User: I have a nanobody and the target it is meant to bind, acetolactate synthase from Amylibacter; the target sequence may be only one domain. Residues are numbered sequentially along each chain, not by an antibody scheme.
Target sequence: MIKYGAIGLLAFAGGAMAQPVPDLPSGLVVQLYDLRQIVEDGEPSLLYLGFLADDLSSVEYETASVDLDYLCENFALAEVAQSGQETDEVSIRIMDQPIAYGDADPDVKQFMSFYDITTGQCTWH
Starting nanobody: DVQLVESGGGSVQAGGSLRLSCAASGKTSSLWAMGWFRQAPGKEREGVAAGYVGAGGLYYADSVKGRFTVSLDNAENTVYLQMNSLKPEDTALYYCAANTKFRGGLLRPDRYNYWGQGTQVTVSS

In silico complex, binder last:
Amino acid sequence: MIKYGAIGLLAFAGGAMAQPVPDLPSGLVVQLYDLRQIVEDGEPSLLYLGFLADDLSSVEYETASVDLDYLCENFALAEVAQSGQETDEVSIRIMDQPIAYGDADPDVKQFMSFYDITTGQCTWH
Amino acid sequence: DVQLVESGGGSVQAGGSLRLSCAASGKTSSLWAMGWFRQAPGKEREGVAAGYVGAGGLYYADSVKGRFTVSLDNAENTVYLQMNSLKPEDTALYYCAANTKFRGGLLRPDRYNYWGQGTQVTVSS
């Protein structure tokens, strides 16, 4: 019977799943909303990560910046390594309402940072 | 489809202050960043100060840190540059710029796709 060949098994295919979002230093709870690899002629290759939080109204930039750095070092770099795609830059957004990639919405509380990762570490842009 | 209108330039003596303003109009929902650039005669255009629309993070050239303050009014899509303790070497044509591309490097001129006409700042000794 063929179901043995359906290794979908594919345990190796399971490697396509994104890793879980780590606990953040601030205790802010976020979920991954959007993950995109962006390749445009003449531009560095970019991994975009959009994270959704329930409420950012009391969160200050200094707290958010620590969480953003943590997500770059402890989530984004792992995603790059797992994907096997050469990636030059990472961008991370934490937002309390969903914003589509490519949209700016000044009415939504959000924080974002950009990183050069060509050295294997997250360096601010 | 985005227009930038600068104001506030002028002549002052060294040690003086000026405040520049730049209002964006048109299709402003797509703006990611706004900032100030300057170009002195015979020199390349350089980033002075910039920030993300709707997000935290303000960036300054080393030569102006502690003297200049950039601020953004997200509701009005307006960026300000408060310039204190002005020096003759701050003399330049100052440009407002806006970016709709989701990329870092906010003090790099090549990241900006909308530009104002520039306003002259002249600092005499």
């Amino acid at each position: 019977m063929i179901k043995y060949g359906a290794i979908g098994l594919l345990a190796f295919a399971g490697g396509a799943m994104a890793q879980p979002v780590p606990d953040l230093p601030s205790g802010l709870v976020v979920q991954l909303y959007d993950l995109r690899q962006i390749v445009e002629d003449g531009e560095p290759s970019l991994l975009y990560l959009g994270f959704l939080a329930d409420d950012l109204s009391s969160v200050e930039y200094e707290t958010a910046s620590v969480d953003l750095d943590y997500l770059c070092e402890n989530f984004a770099l792992a995603e790059v390594a797992q994907s096997g795609q050469e990636t030059d830059e990472v961008s991370i957004r934490i937002m309390d309402q969903p914003i589509a990639y490519g949209d700016a919405d000044p009415d939504v509380k959000q924080f974002m940072s950009f990183y050069d990762i060509t050295t294997g570490q997250c360096t601010w842009h | 489809d985005v227009q930038l209108v600068e104001s506030g330039g002028g002549s002052v003596q060294a040690g003086g202050s000026l405040r520049l303003s730049c209002a964006a109009s048109g299709k402003t929902s797509s703006l990611w960043a706004m900032g100030w650039f300057r170009q002195a005669p015979g020199k390349e255009r350089e980033g002075v100060a910039a920030g993300y629309v709707g997000a935290g993070g303000l960036y300054y050239a080393d030569s102006v840190k502690g003297r200049f303050t950039v601020s953004l009014d997200n509701a009005e899509n307006t960026v300000y540059l408060q310039m204190n303790s002005l020096k003759p070497e701050d003399t330049a044509l100052y440009y407002c710029a806006a970016n709709t591309k989701f990329r870092g490097g906010l003090l790099r001129p090549d990241r900006y796709n909308y530009w104002g006409q520039g306003t002259q700042v002249t600092v005499s000794s």
Where does the nanobody sit, and what holds it there?

Model: Everything here is computed: the structures are models, each effect comes from a predicted interface score, and no experiment has confirmed any of it. In the starting model, the nanobody covers a target surface with a greasy strand region (Tyr48, Phe111, Met112, Phe114), an acidic patch (Glu40, Glu43, Glu89) and a loop from Tyr101 to Pro106.

On the binder, CDR3 does much of the work. Phe102 packs against Tyr48, Tyr101, Met112 and Phe114. Arg103 forms salt bridges with Glu40 and Glu89, hydrogen-bonds to the backbone of Pro44 and packs on Leu46. Arg111 pairs with Glu43 and Glu89. In CDR1, Trp32 packs on Arg93, Ala104 and Met112. In CDR2, Tyr52 lies on Met112 and Phe114, and Ala55 on Gln110, Phe111 and Met112. Val53 and the framework residue Asn74 both touch Pro106. This is the first working design.

User: Trial 1 is G57F, in CDR2. Gly57 only grazes the target's Tyr61. What does a large aromatic ring do there?

Model: The variant ranks worse, so the working design keeps Gly57. The model does not place Phe57 reliably, so no new contact can be credited to it. A likely reason is size: glycine has no side chain, and a bulky ring may not fit in the space beside Tyr61.

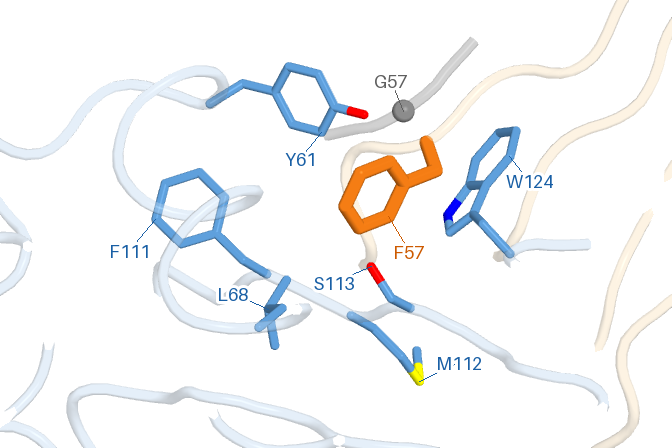
G57F in close-up, with the old residue gray, the new one orange and target residues including Tyr61, Met112 and Trp124 blue. These views use one predicted model apiece and draw its polar contacts as dashes; the text counts only contacts that most of the models share.

User: Trial 2 pairs W32Y in CDR1 with F102Y in CDR3. Both keep an aromatic ring and add a hydroxyl. Does that matter?

Model: Predicted binding is essentially unchanged, and the working design stays as it was. Tyr32 gives up the packing on Arg93 and Met112 but hydrogen-bonds to the backbone of Gly102 and Asp103, while still touching Ala104. Tyr102 keeps Phe102's packing partners and adds Ser91. Perhaps the new polar contacts roughly offset the lost packing, though the pair cannot show what either mutation does alone.

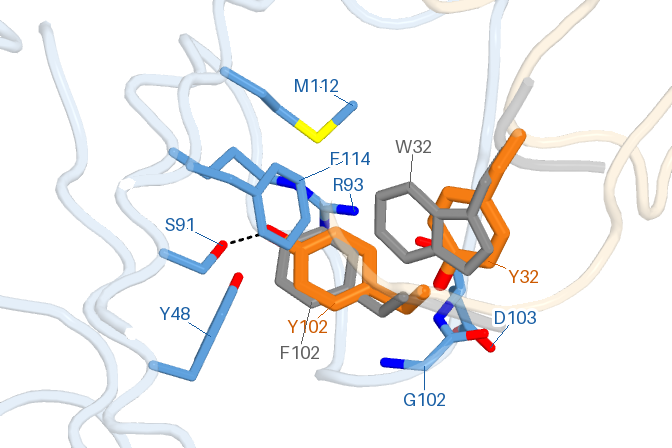
W32Y and F102Y beside target residues including Tyr48, Ser91, Gly102, Asp103 and Phe114.

User: Trial 3 also has two mutations: L31I in CDR1 and G104P in CDR3. Leu31 lightly touches Ala104, and Gly104 sits near Phe114 and His125.

Model: This pair is predicted to be damaging, so neither mutation is carried forward. Neither new side chain is placed with confidence, so the contacts cannot explain the loss. Proline is bulkier than glycine and may disturb CDR3 next to the important Arg103, but the trial does not separate the two mutations.

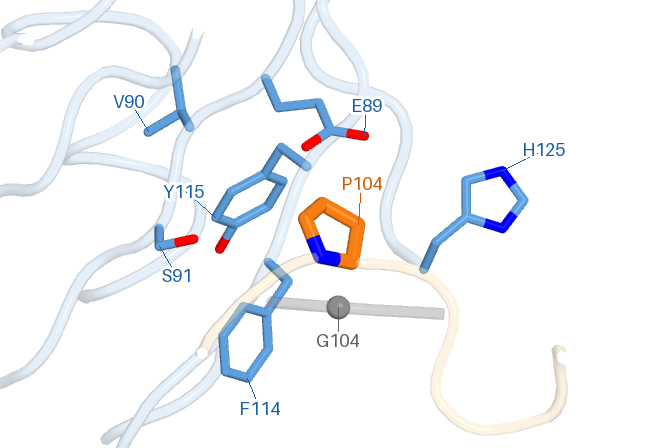
G104P in CDR3, near target residues including Glu89, Ser91, Phe114 and His125.

User: Trial 4 is L31F alone. Can a bigger hydrophobic side chain get more out of Ala104?

Model: It is tolerated but brings no gain, and Leu31 remains in the working design. Phe31 touches Ala104 as lightly as leucine did. The extra ring seems to find no additional surface to cover, which fits the flat result.

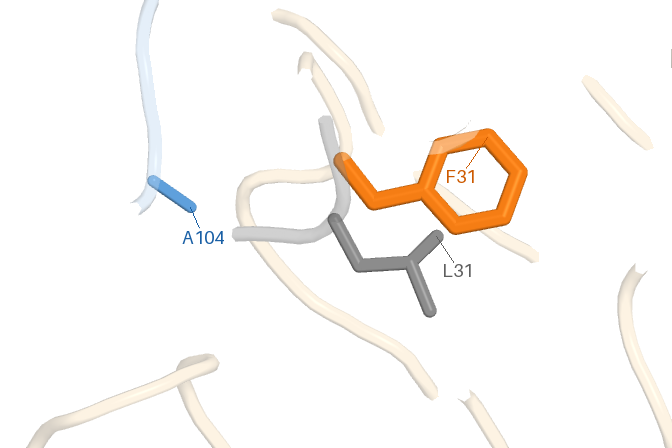
L31F in CDR1, beside the target's Ala104.

User: Trial 5 is Y52F, which takes the hydroxyl off a CDR2 ring that lies on Met112 and Phe114.

Model: The modelled interface neither improves nor deteriorates, and Tyr52 stays. Phe52 packs on the same two residues. Elsewhere, the binder's Arg103 gains packing on Glu43 while Val53 loses Pro106. Since the hydroxyl made no noted hydrogen bond, losing it probably costs little.

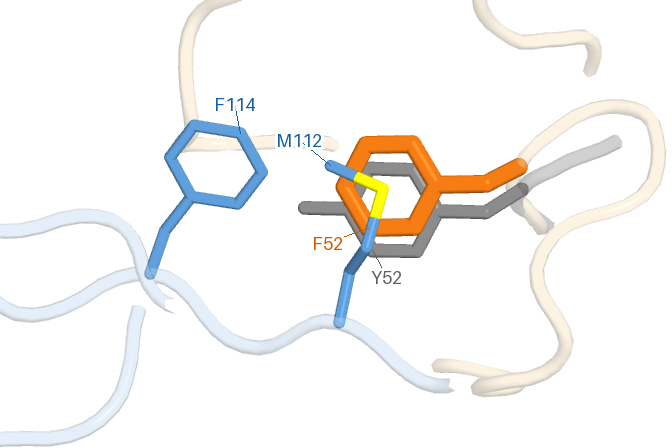
Y52F in CDR2, with the target's Met112 and Phe114.

User: Trial 6 brings back W32Y, this time with G57P in CDR2. How does that pair do?

Model: It ranks better than the starting design and becomes the new working design. Tyr32 again hydrogen-bonds to the backbone of Gly102 and Asp103, where tryptophan had only packed. Pro57 lightly touches Tyr61 and Met112. Ser29 gains a backbone-to-backbone hydrogen bond with Ala104, and the backbone of Phe102 gains one to Ser91.

There are losses too: Phe102 no longer packs on Tyr101, Arg103 loses its salt bridge with Glu40, and Arg111 loses the one with Glu43. The new polar contacts may outweigh these, but the credit belongs to the pair, because neither mutation is tested alone.

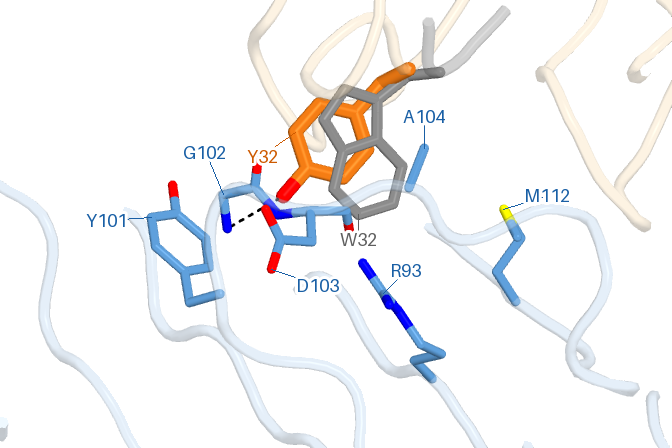
W32Y in CDR1, near target residues including Arg93, Gly102, Asp103 and Ala104.

User: Now Tyr32 and Pro57 are in place. Trial 7 repeats Y52F in this new setting. Does the answer change?

Model: No, the expected affinity stays about the same, and Tyr52 is kept. The ring still packs on Met112 and Phe114 with or without its hydroxyl. As before, the aromatic surface appears to be what counts in this pair of side chains.

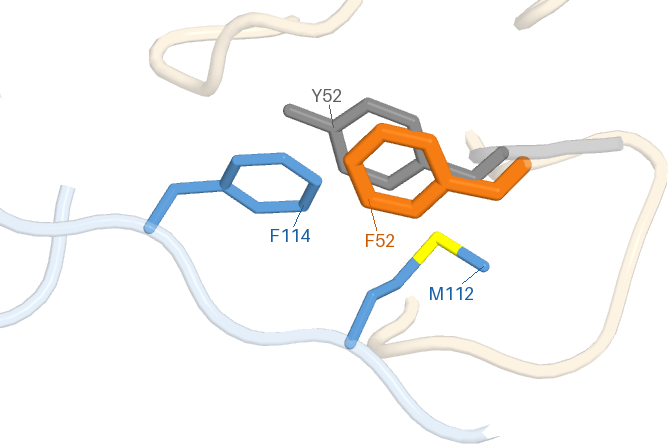
Y52F in the design carrying Tyr32 and Pro57, beside the target's Met112 and Phe114.

User: Trial 8 is S29T in CDR1, one extra methyl group on a residue whose backbone bonds with Ala104.

Model: The mutation is predicted to be tolerated, without benefit, so Ser29 stays. In the model, Thr29 loses that backbone hydrogen bond and instead lightly touches Asp103, Ala104 and Asp105. The swap is small and keeps the hydroxyl, so a modest effect is unsurprising. The bond itself seems to carry little weight here.

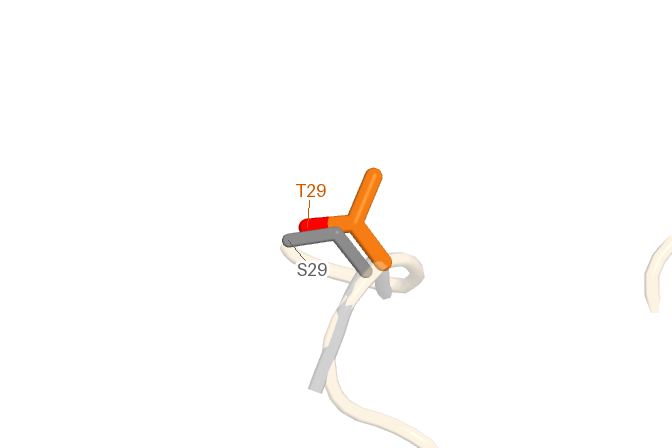
S29T in CDR1, with no target residue close enough to be drawn.

User: Trial 9 is R103G in CDR3. Arg103 currently has a salt bridge with Glu89, a hydrogen bond to the backbone of Pro44 and packing on Leu46.

Model: This one is expected to reduce affinity by a large margin, and Arg103 stays. Glycine has no side chain to replace any of those three contacts, and the model gives no dependable placement for the mutated loop. Losing a positive charge that faces an acidic patch is the likeliest cause.

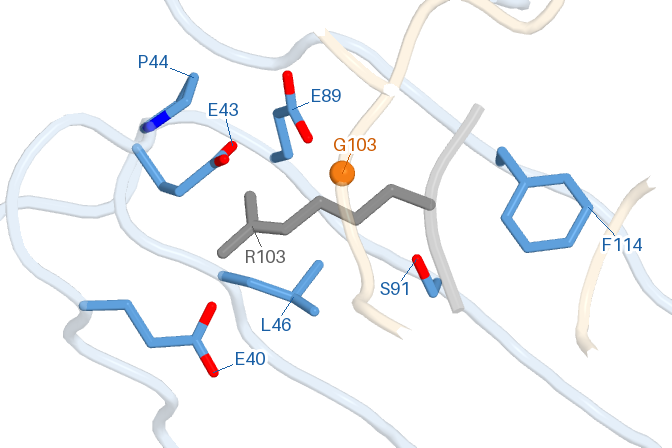
R103G laid onto the earlier design's pose, near target residues including Glu40, Pro44, Leu46 and Glu89.

User: Trial 10 is G54N in CDR2. Gly54 only brushes Pro106, so is there room for a polar side chain?

Model: There is room, but predicted binding is unchanged, and the working design keeps Gly54. Asn54 packs on Pro106 and Gln110, and the binder's Tyr32 picks up packing on Ala104. None of this moves the ranking. Perhaps these contacts are too weak, or are offset by costs the contacts do not show.

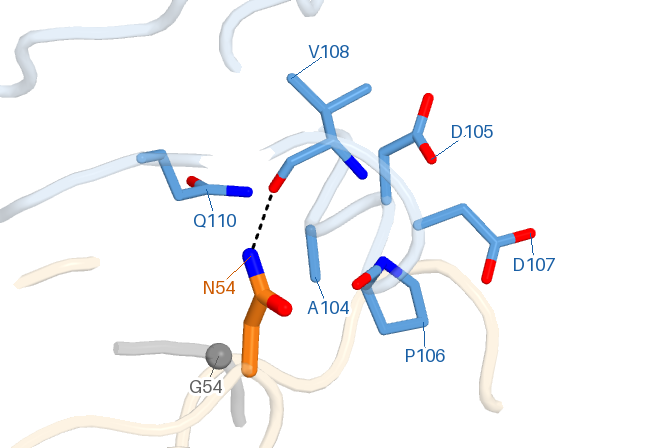
G54N in CDR2, near target residues including Ala104, Pro106 and Gln110.

User: Trial 11 is L31I by itself. It was half of the pair in Trial 3. What does it do alone?

Model: Here it is predicted to be advantageous, and Ile31 joins the working design. Its own contact hardly changes: like leucine, it just grazes Ala104. The one gain noted is Tyr32 packing on Ala104, and the same gain came with no benefit in Trial 10, so the contacts do not really explain the improvement. The result does make G104P the likelier culprit in Trial 3, although the background has changed since then.

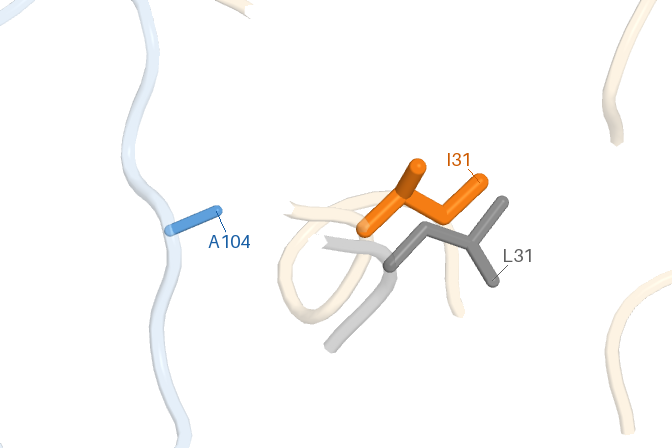
L31I in CDR1, beside the target's Ala104.

User: Trial 12 is Y52R. Phenylalanine made no difference at this position, but this mutation replaces the ring with a long, charged side chain.

Model: The modelled interface improves, and Arg52 is carried forward. In the current model, Tyr52 packs only on Phe114. Arg52 leaves that residue, hydrogen-bonds to Tyr61 and to the backbone of Met112, and packs on Met112. The binder's Tyr59 also gains packing on Trp124. A long polar side chain can probably use hydrogen-bonding partners that the aromatic ring left unused.

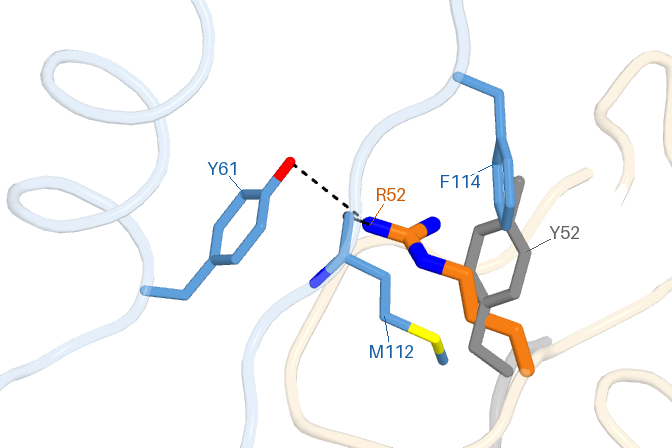
Y52R in CDR2, with the target's Tyr61, Met112 and Phe114.

User: Trial 13 returns to Arg103 with R103H. Histidine is polar and can sometimes carry a positive charge. Is that enough?

Model: Evidently not: the variant ranks far worse, and Arg103 stays. The model offers no trustworthy position for His103, so the contacts with Glu89, Pro44 and Leu46 cannot be counted as kept. Histidine is shorter than arginine and mostly uncharged at neutral pH, which makes it a poor stand-in opposite Glu89.

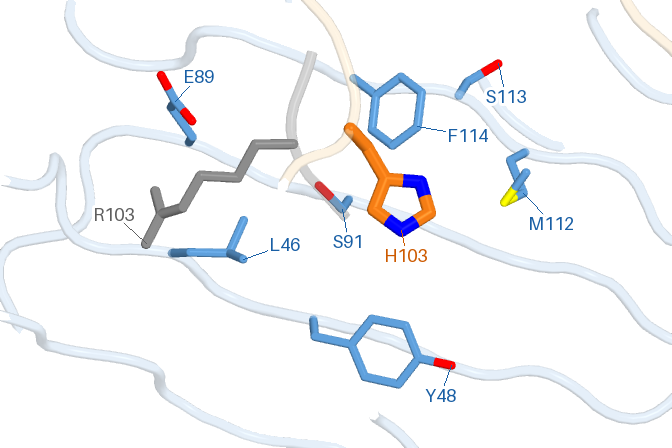
R103H laid onto the earlier design's pose, near target residues including Leu46, Glu89, Ser91 and Phe114.

User: Trial 14 is G104K, right beside it. Could a second positive charge exploit the acidic patch?

Model: The mutation is predicted to be severely damaging, so Gly104 remains. Lys104 does find partners: a salt bridge with Asp88, a hydrogen bond to the backbone of Pro44, and packing on Glu40, Ser45 and Leu46. However, the whole binder now sits differently on the target. The lysine may be competing for the region Arg103 uses, at the expense of the original arrangement.

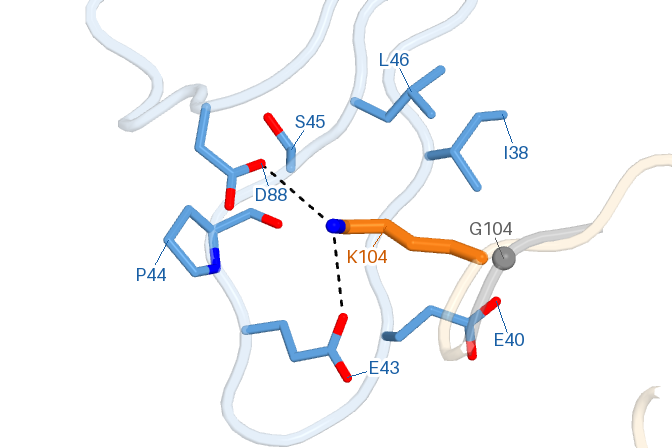
G104K in its modelled pose with the old binder laid over it, near target residues including Glu40, Pro44, Leu46 and Asp88.

User: Trial 15 is I31M in CDR1, swapping one hydrophobic side chain for a longer one.

Model: Predicted binding is strongly reduced, and Ile31 stays. Met31 touches Ala104 just as lightly, but two hydrogen bonds vanish elsewhere: Tyr32 to the backbone of Gly102, and Arg52 to Tyr61. The longer side chain may disturb its surroundings, yet these losses alone do not clearly account for so large a drop.

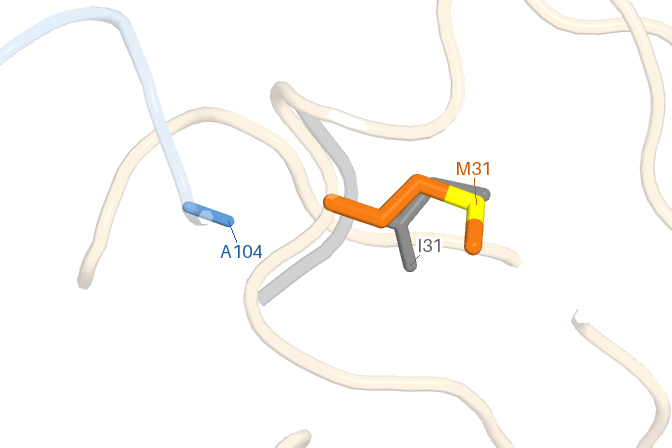
I31M in CDR1, beside the target's Ala104.

User: Trial 16 is A55L in CDR2. Ala55 packs on Phe111, so would a larger hydrophobic side chain hold on better?

Model: It ranks about level with the working design, which keeps Ala55. Leu55 packs on Phe111 and also on Lys109, and its backbone forms a hydrogen bond with that of Gln110. The contacts look richer, but the prediction gives no credit for them, and they do not show why.

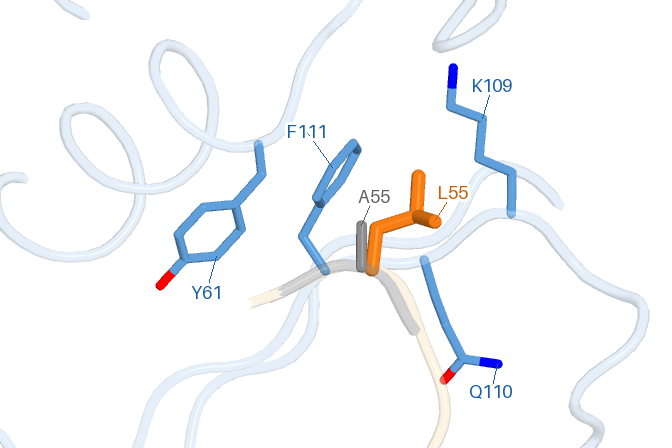
A55L in CDR2, near the target's Tyr61, Lys109, Gln110 and Phe111.

User: Trial 17 combines R103H with G104Y in CDR3. Can a tyrosine next door make up for the missing arginine?

Model: No, the pair is expected to reduce affinity greatly, and both original residues stay. Neither His103 nor Tyr104 is placed with any certainty. R103H was already very harmful alone, so the loss of arginine's charge and reach could explain this result. The separate effect of Tyr104 remains unknown.

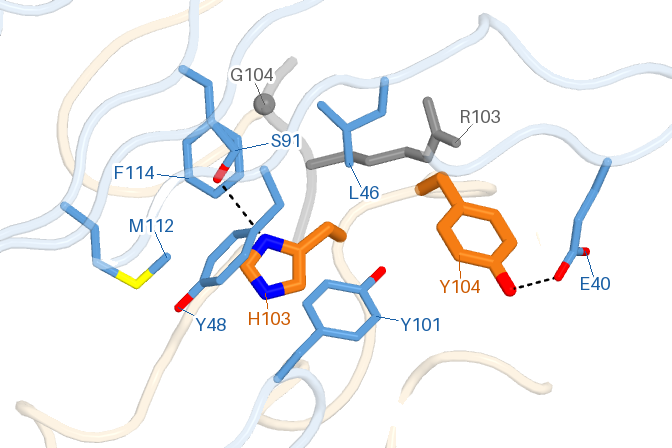
R103H and G104Y in CDR3, near target residues including Glu40, Leu46, Tyr48 and Phe114.

User: Trial 18 pairs R52Y, which restores the original CDR2 residue, with G105R in CDR3. Gly105 sits near His125.

Model: The pair ranks worse, so Arg52 and Gly105 are retained. Tyr52 returns to packing on Phe114 and gives up the hydrogen bonds to Tyr61 and the Met112 backbone, while Tyr59 loses Trp124. Arg105 forms a salt bridge with Asp116 and both packs on and hydrogen-bonds to His125. These additions do not rescue the design. Losing Arg52's polar contacts is a plausible cause, given Trial 12, but G105R is not tested alone.

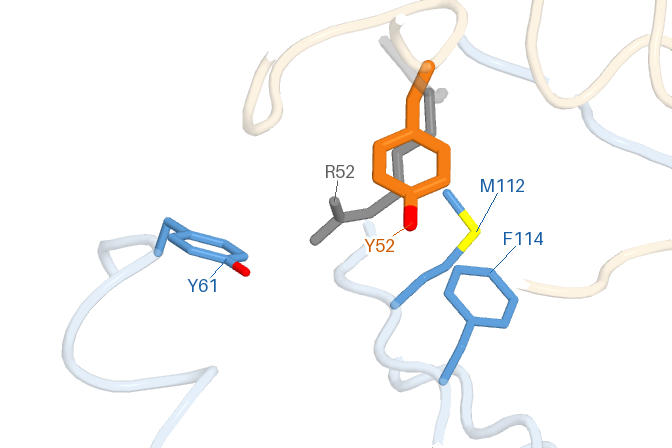
R52Y in CDR2, with the target's Tyr61, Met112 and Phe114.

User: Which design is best overall, then, and how does it differ from the start?

Model: The best is the working design from Trial 12, with four mutations relative to the start: L31I, W32Y, Y52R and G57P. It ranks far better than the starting nanobody, though its modelled interface is only moderately confident.
Final nanobody: DVQLVESGGGSVQAGGSLRLSCAASGKTSSIYAMGWFRQAPGKEREGVAAGRVGAGPLYYADSVKGRFTVSLDNAENTVYLQMNSLKPEDTALYYCAANTKFRGGLLRPDRYNYWGQGTQVTVSS

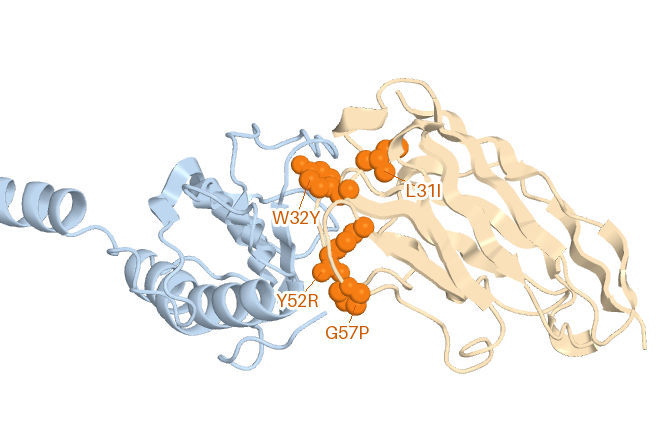
The whole final complex, with the target pale blue, the binder pale orange and the side chains that differ from the start shown as orange spheres.

User: What does this target want from a binder?

Model: Above all, the predictions favor arginine at binder position 103. It reaches Glu89, the Pro44 backbone and Leu46, and both glycine and histidine there are heavily penalized. Nearby, Lys101 pairs with Glu43 and Arg111 with Glu89, so positive charge suits this acidic patch. Placement matters, though: lysine at 104 shifts the whole pose. Glycine is the safest choice at 104, since proline and tyrosine also appear only in losing pairs.

The greasy strand region favors an aromatic residue at 102, where phenylalanine packs on Tyr48, Met112 and Phe114. Tyrosine looks acceptable there, but it was tried only together with W32Y.

At 52, a long side chain that can hydrogen-bond to Tyr61 and the Met112 backbone is preferred; tyrosine and phenylalanine are interchangeable but weaker in the predictions. At 32, tyrosine suits the polar backbone of Gly102 and Asp103. At 57, proline is favored and bulky phenylalanine is best avoided. The gains from Tyr32 and Pro57 came together, so their shares remain unknown.

Position 31 is sensitive despite its faint contact with Ala104: isoleucine is favored, phenylalanine was neutral in the starting design, and methionine is best avoided. Positions 29, 54 and 55 tolerate the small changes tried, but gain nothing from them. Extra contacts alone are a poor guide here; what the predictions reward is keeping Arg103 in place and adding polar contacts that leave the binding pose intact.